# A nanobody against the helical face of a DUF7344 domain

The nanobody covers a mostly helical surface of a DUF7344 domain-containing protein from Natrialbaceae, where nonpolar side chains lie among arginines and acidic residues. All structures and binding effects described here are computed, and none has been measured.

Target sequence: MDPPQLPSTGSDTGPEVLDDAFLALRDRTRRYVCYFLLEHGTASLSEVADVITGWIHATDGGIVEPQCRTNQYSNLVHTHVPRLVETGVVRHDEETETLSLDSCPELVRDVIARACEAETGT

Starting nanobody: EVQLVESGGGLVQAGGSLRLFCAASGFTSDNNFMAWLRQAPGKRREWVALIDASGSASYAKSVKDRFTISRDNAKNTVSLQMNSLKPEDTAIYFCAKIEVTPDDIFVSWGQGTQVTVSS

Predicted starting complex, target first:
């Protein structure tokens, strides 16, 4: 008769939201996506994928076979970017087909900015 | 791997001060951050302060000018000096360490320490 009223928190900033965002950033490819967007503001998905794939391969210092590049590009487009969007770290504007950093929790954004200086400034 | 232990919590009257400590153990990267967050009863965990390896700090607006984060890299500790405490500062305070490596970003959480500010 009196069903318990479920707490409805439309909150995206709870502990699980922070953990999910940091888990998404455990992957170096996803961090570099965020670093590129931090510097450039907005970019197309194709542009991000091309630049980030190049950065990751250049920092690894090895020769990458063409099939590995194709697989990494596909993973970036179909897995990494969607994960960043799902966790609220990156925003995808479907009308313009562009990506940008989303208004994620301030801690996450601050870590991205400071980590960018440390990880890419060498 | 990295383990964090908070201490220094307790009961204090409004207007008072407390200093929280967090000791980290285990391996740590050069590219790391230490942070304090808090969770009041029935509320979401919120960011309080962040400090990078160089000692550069940032603060949530609600605690700016009242709280000071500092770290001792040699001892792998971080502290939070909390001045001019208010009842709304009542919360469980959590220490976190965020480490960035080429292969991972690793977040470690402490168990929390209770701070209660009485009016």
């Amino acid at each position: 008769m009196d069903p318990p009223q479920l707490p409805s928190t439309g909150s995206d900033t709870g502990p699980e939201v922070l953990d999910d965002a940091f888990l998404a950033l455990r992957d170096r490819t996803r961090r570099y996506v965020c670093y590129f967007l931090l510097e450039h503001g907005t970019a197309s998905l194709s542009e991000v994928a091309d630049v980030i794939t190049g950065w990751i391969h250049a920092t690894d210092g090895g020769i990458v076979e063409p099939q590995c590049r194709t697989n990494q590009y596909s993973n970036l487009v179909h897995t990494h970017v969607p994960r960043l969007v799902e966790t609220g770290v990156v925003r995808h504007d479907e009308e313009t087909e562009t990506l940008s950093l989303d208004s994620c929790p301030e801690l996450v954004r601050d870590v991205i900015a400071r980590a960018c200086e440390a990880e890419t400034g060498t | 791997e990295v383990q964090l232990v908070e201490s220094g919590g307790g009961l204090v009257q409004a207007g008072g001060s407390l200093r929280l400590f967090c000791a980290a153990s285990g391996f740590t990267s050069d590219n790391n951050f230490m942070a304090w967050l808090r969770q009041a009863p029935g509320k979401r965990r919120e960011w309080v302060a962040l400090i990078d390896a160089s000692g550069s700090a940032s603060y949530a607006k609600s605690v700016k000018d009242r709280f000071t984060i500092s770290r001792d890299n040699a001892k792998n500790t971080v502290s939070l000096q909390m001045n001019s405490l208010k009842p709304e500062d009542t919360a469980i305070y959590f220490c976190a360490k965020i480490e960035v490596t080429p292969d991972d970003i690793f977040v470690s959480w402490g168990q929390g320490t209770q701070v209660t500010v009485s009016s």

Numbering runs sequentially along each chain, without an antibody scheme. Each candidate makes replacements in the parent, the best nanobody so far.

## The three loops at the target surface

The first candidate changes A to Y at position 35 in CDR1, where alanine grazes the target's L107. It is a poorer predicted binder. No reliable pose emerges, but the ring may be too large for this space.

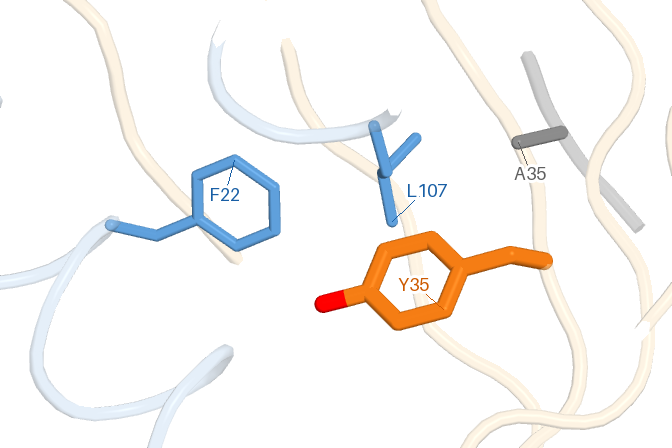
A to Y at position 35, with the old side chain gray, the new one orange and target F22 and L107 blue. These views use one predicted model apiece and draw its polar contacts as dashes; the description keeps to bonds found in a majority of the models.

In CDR3, P to L at position 102 replaces a residue whose backbone hydrogen-bonds to target R31. The result is a poorer predicted binder, of uncertain placement. Proline's rigidity may help shape the loop.

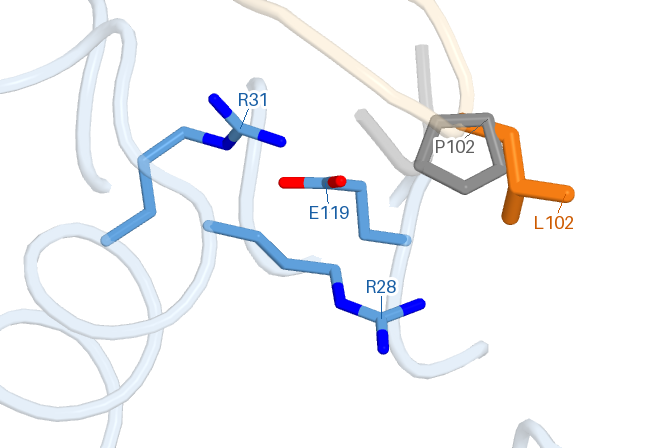
P to L at position 102, beside target R28, R31 and E119.

S to E at position 58 alters a CDR2 serine that hydrogen-bonds to target D110. This candidate is a poorer predicted binder. Its contacts are unresolved, though repulsion between the two carboxylates is plausible.

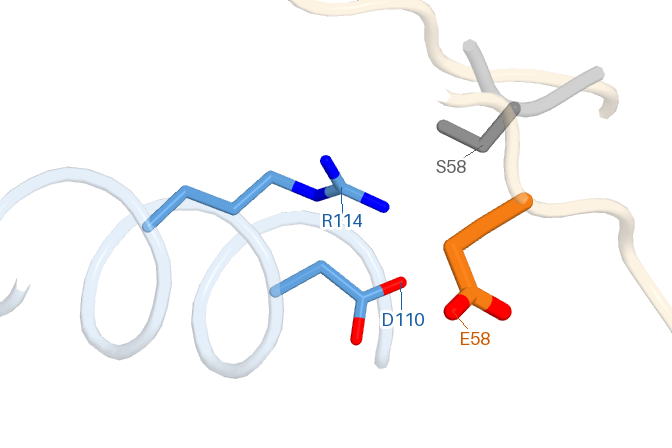
S to E at position 58, with target D110 and R114.

D to F at position 103 changes a CDR3 residue that only brushes target R26 and R31. It yields a poorer predicted binder with no dependable pose. Such faint contacts do not explain the loss.

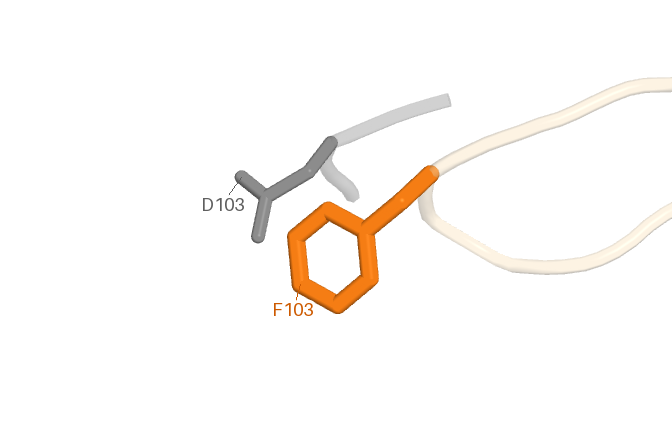
D to F at position 103, with no target residue near enough to draw.

## Around the target's arginines

The next candidate combines N to I at position 31 (CDR1), S to R at position 56 (CDR2) and I to L at position 98 (CDR3). On the target, the asparagine touches A118, the serine hydrogen-bonds to R114, and the isoleucine meets F22 and V111. Predicted binding is about the same, and the parent stays. Binder I31 and L98 keep those partners, while L50 loses target V111. The new arginine retains only the backbone bond and brings like charge near R114. The effects could be small or could cancel.

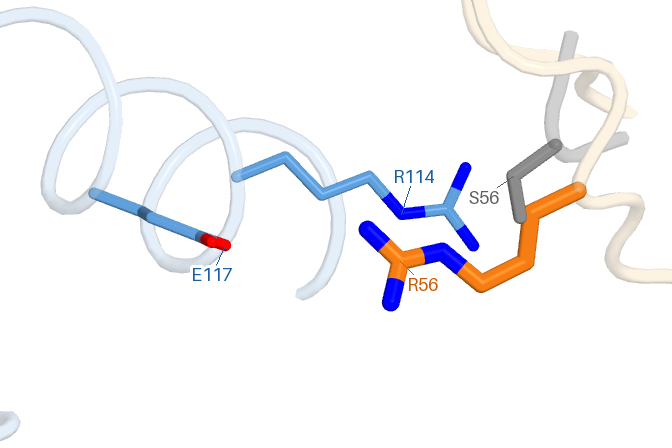
S to R at position 56, near target R114 and E117.

D to W at position 104 replaces a CDR3 aspartate that lies against target R26 in a salt bridge. The candidate is a poorer predicted binder and cannot be placed reliably. Losing the charge pair is a likely cause.

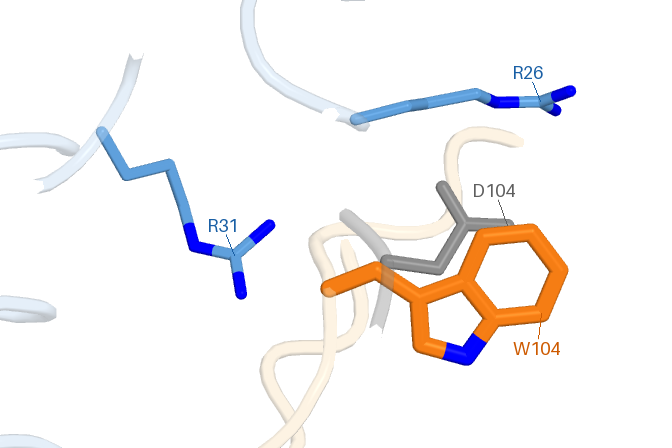
D to W at position 104, with target R26 and R31.

Three CDR3 replacements come together: V to D at position 100, I to D at position 105 and V to Y at position 107. The old residues touch, respectively, target R31 and A115, L25 and R26, and F22. This is a far poorer predicted binder, without a clear pose. Burying carboxylates where nonpolar groups sat may be costly, although no replacement is tested alone.

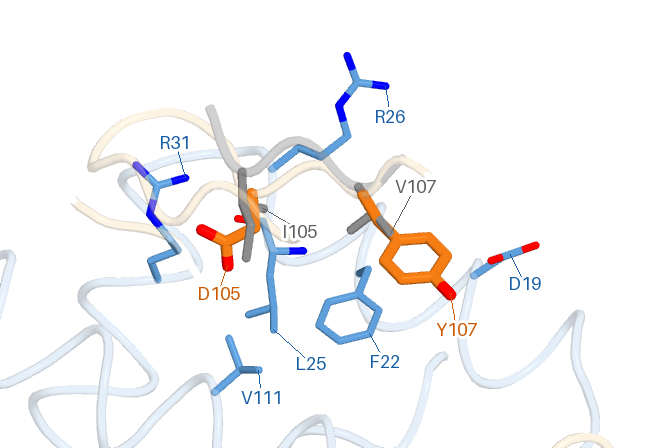
I to D at position 105 and V to Y at position 107, overlaid on the parent's pose near target F22, L25 and R26.

Another candidate joins S to A at position 58 with T to R at position 101 and D to F at position 104. In the parent, these positions supply a hydrogen bond to target D110, a backbone bond to R31 and the salt bridge to R26. A poorer predicted binder results. Its geometry is uncertain, but lost polar partners or added positive charge near R31 could contribute.

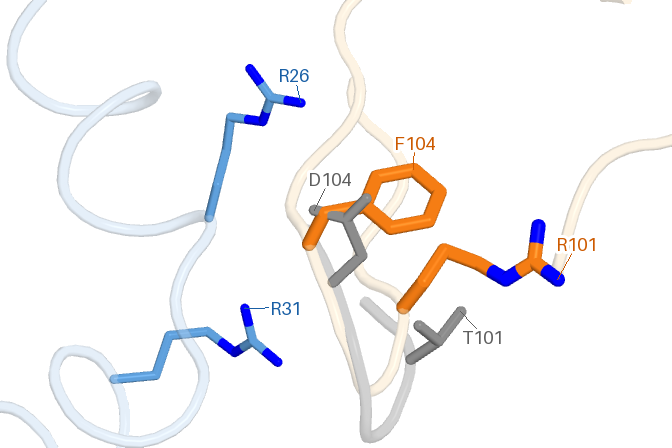
D to F at position 104 and T to R at position 101, beside target R26 and R31.

D to S at position 52 in CDR2 accompanies V to L at position 100 and F to D at position 106 in CDR3. The aspartate pairs with target R114, the valine touches R31 and A115, and the phenylalanine has no steady target partner. The combination is a poorer predicted binder with unresolved contacts. Removal of the salt bridge is one possible cause among several.

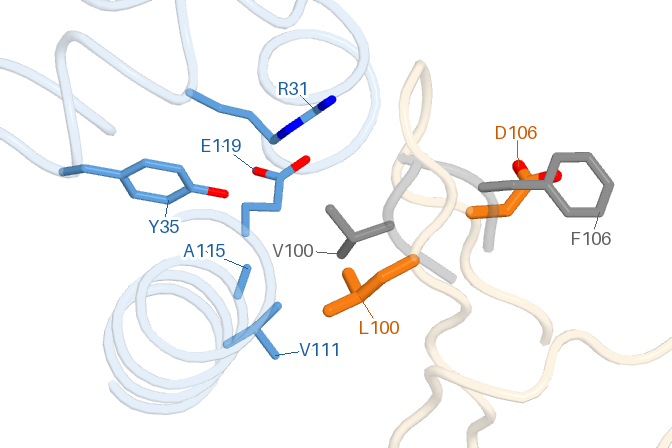
V to L at position 100 and F to D at position 106, near target R31, V111 and A115.

## CDR3 and the patch around target F22

V to I at position 100, I to L at position 105 and V to W at position 107 revisit the residues covering target R31 and A115, L25 and R26, and F22. This candidate is a far better predicted binder and becomes the parent.

The pose shifts. Binder W107 spreads across target L18, D19, F22 and L107 and hydrogen-bonds to D19, while L105 adds F22 to its position's contacts. Binder I100 keeps only R31, and D104 stops packing against R26. Tryptophan's broad ring and NH donor seem suited to a nonpolar patch with an acidic edge, but the gain belongs to the three replacements together.

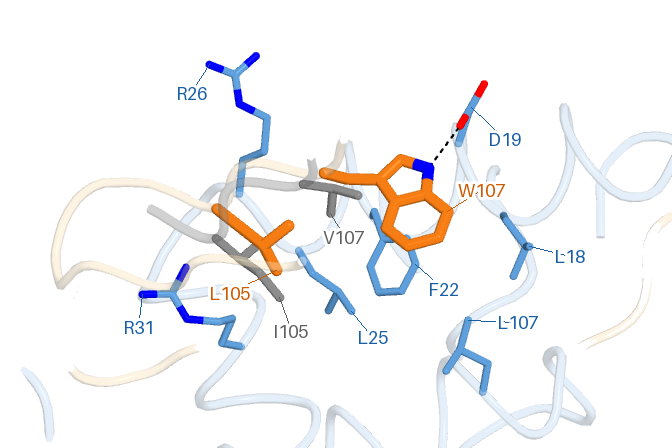
I to L at position 105 and V to W at position 107, among target L18, D19, F22, R26 and L107.

The following candidate carries S to N at position 58, L to E at position 105 and W to F at position 107. The serine bonds to target D110, the leucine covers F22, L25 and R26, and the tryptophan spans the patch beside D19. It is a far poorer predicted binder, with no trustworthy pose. Phenylalanine lacks the NH donor and glutamate brings charge to nonpolar neighbours, so either might contribute.

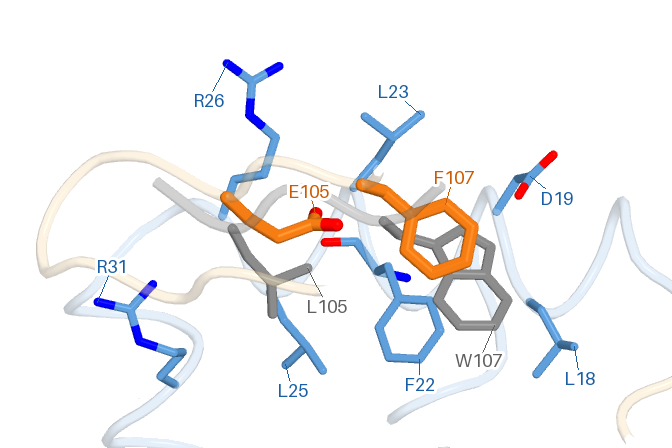
W to F at position 107 and L to E at position 105, with target D19, F22, L25 and R26.

## The helix bearing target D110 and its surroundings

D to E at position 52 lengthens the CDR2 side chain paired with target R114. It gives a comparable predicted binder and is not carried forward. Glutamate keeps the salt bridge and rests against R114, while binder L37, I100 and W109 gain contacts with target L107, E119 and L18, respectively. Charge may matter more here than length.

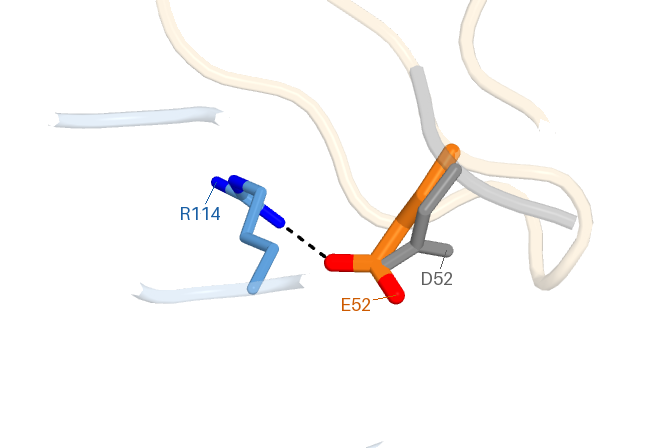
D to E at position 52, beside target R114.

Also in CDR2, L to I at position 50 reshapes a residue touching target L107, D110 and V111. The outcome is a far poorer predicted binder. Isoleucine reaches only L107, although binder I100 gains target E119 and L105 gains a backbone bond to R26. Branching nearer the backbone probably limits its reach across the helix.

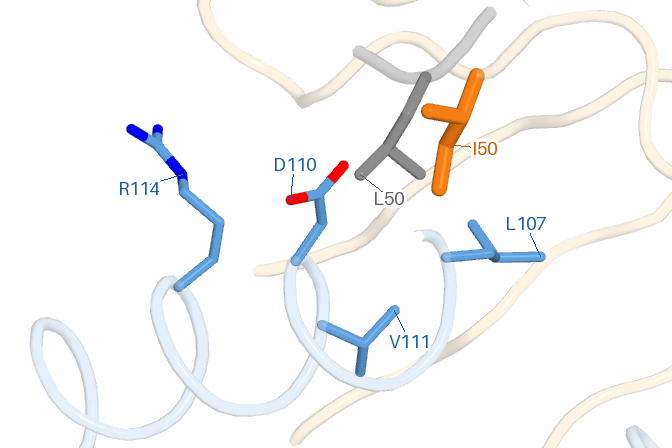
L to I at position 50, with target L107, D110, V111 and R114.

L to E at position 105, now alone, replaces the leucine lying against target F22, L25 and R26. This makes a far poorer predicted binder that cannot be positioned with confidence. The cost of stripping water from a carboxylate probably outweighs any attraction to R26, which also fits both earlier combinations with an acid here.

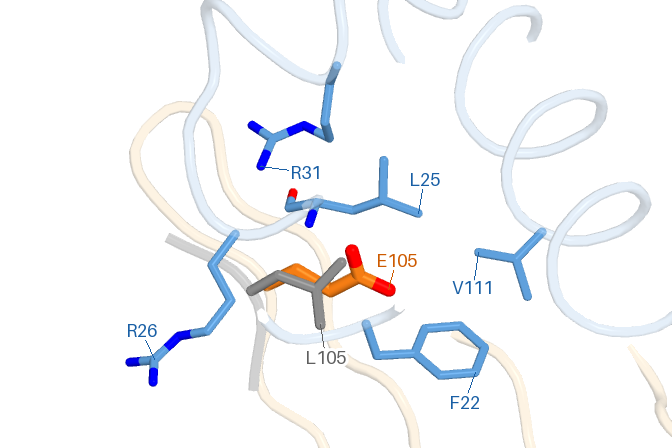
L to E at position 105, near target F22, L25 and R26.

A to E at position 57 in CDR2 comes with I to E at position 100 and L to F at position 105. The alanine's backbone bonds to target R114, the isoleucine touches R31, and the leucine covers F22, L25 and R26. Together the replacements give a far poorer predicted binder. With no settled pose, the effects of added charge and of the bulkier ring remain guesses.

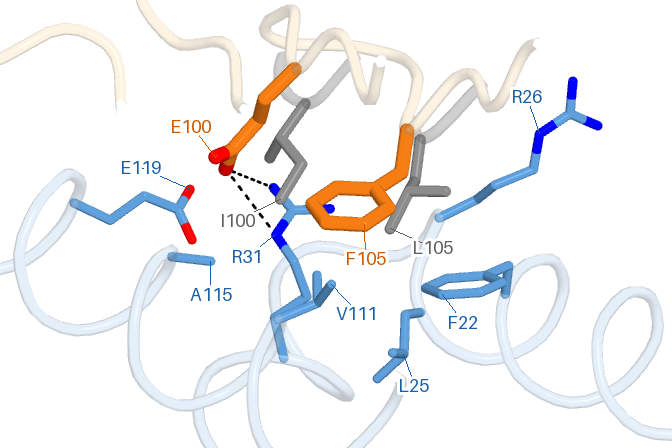
L to F at position 105 and I to E at position 100, among target F22, R26, R31 and A115.

L to Y at position 50 puts an aromatic ring where leucine meets target L107, D110 and V111. The candidate is a better predicted binder and becomes the parent. Tyrosine lies along E106, L107 and D110 and hydrogen-bonds to D110.

As the pose shifts, binder N31 reaches target R114, F33 trades A115 for D110, and framework R45 forms a salt bridge with D19. Binder S56 and S58 lose hydrogen bonds to R114 and D110, respectively. Leucine and tyrosine both reach D110 whereas isoleucine does not, suggesting that this contact matters more than V111, which tyrosine also gives up.

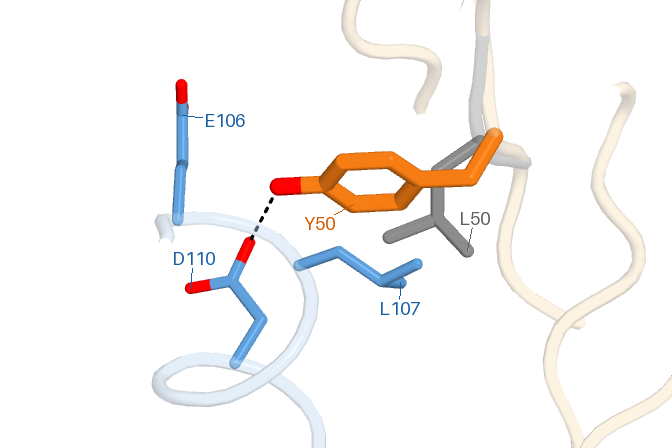
L to Y at position 50, with the old binder overlaid on the new pose beside target E106, L107 and D110.

## The whole interface

The best design overall: EVQLVESGGGLVQAGGSLRLFCAASGFTSDNNFMAWLRQAPGKRREWVAYIDASGSASYAKSVKDRFTISRDNAKNTVSLQMNSLKPEDTAIYFCAKIEITPDDLFWSWGQGTQVTVSS

It carries Y50, I100, L105 and W107 and is a far better predicted binder than the start, with moderate confidence in its modelled interface.

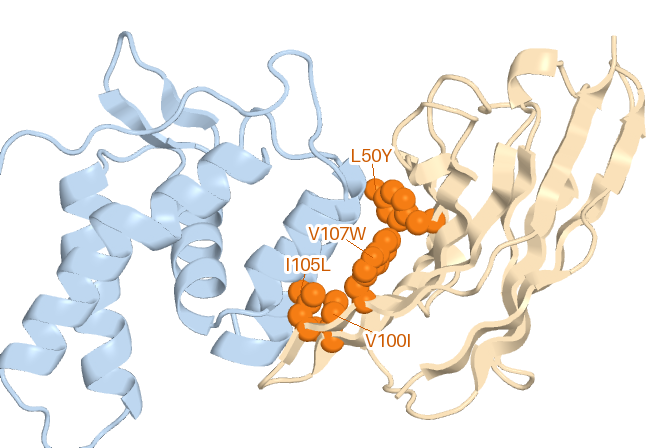
The final complex, with the target pale blue, the binder pale orange and side chains that differ from the start as orange spheres.

The predictions favor nonpolar CDR3 side chains, with I100, L105 and W107 supported as a set. In the final pose, I100 rests on target R114 and A115, L105 touches V111 and makes a backbone bond to R26, and W107 covers F22 while bonding to D19. In CDR2, they favor tyrosine at position 50, which can both lie along the helix and bond to target D110. Acidic side chains at binder positions 52 and 104 appear worth keeping opposite target R114 and R26.

The predictions disfavor isoleucine at binder position 50, glutamate at 58 or 105, tyrosine at 35, leucine at 102, and the aromatic replacements tried at 103 and 104. Acids at 100 are also suspect, though tested only in combinations.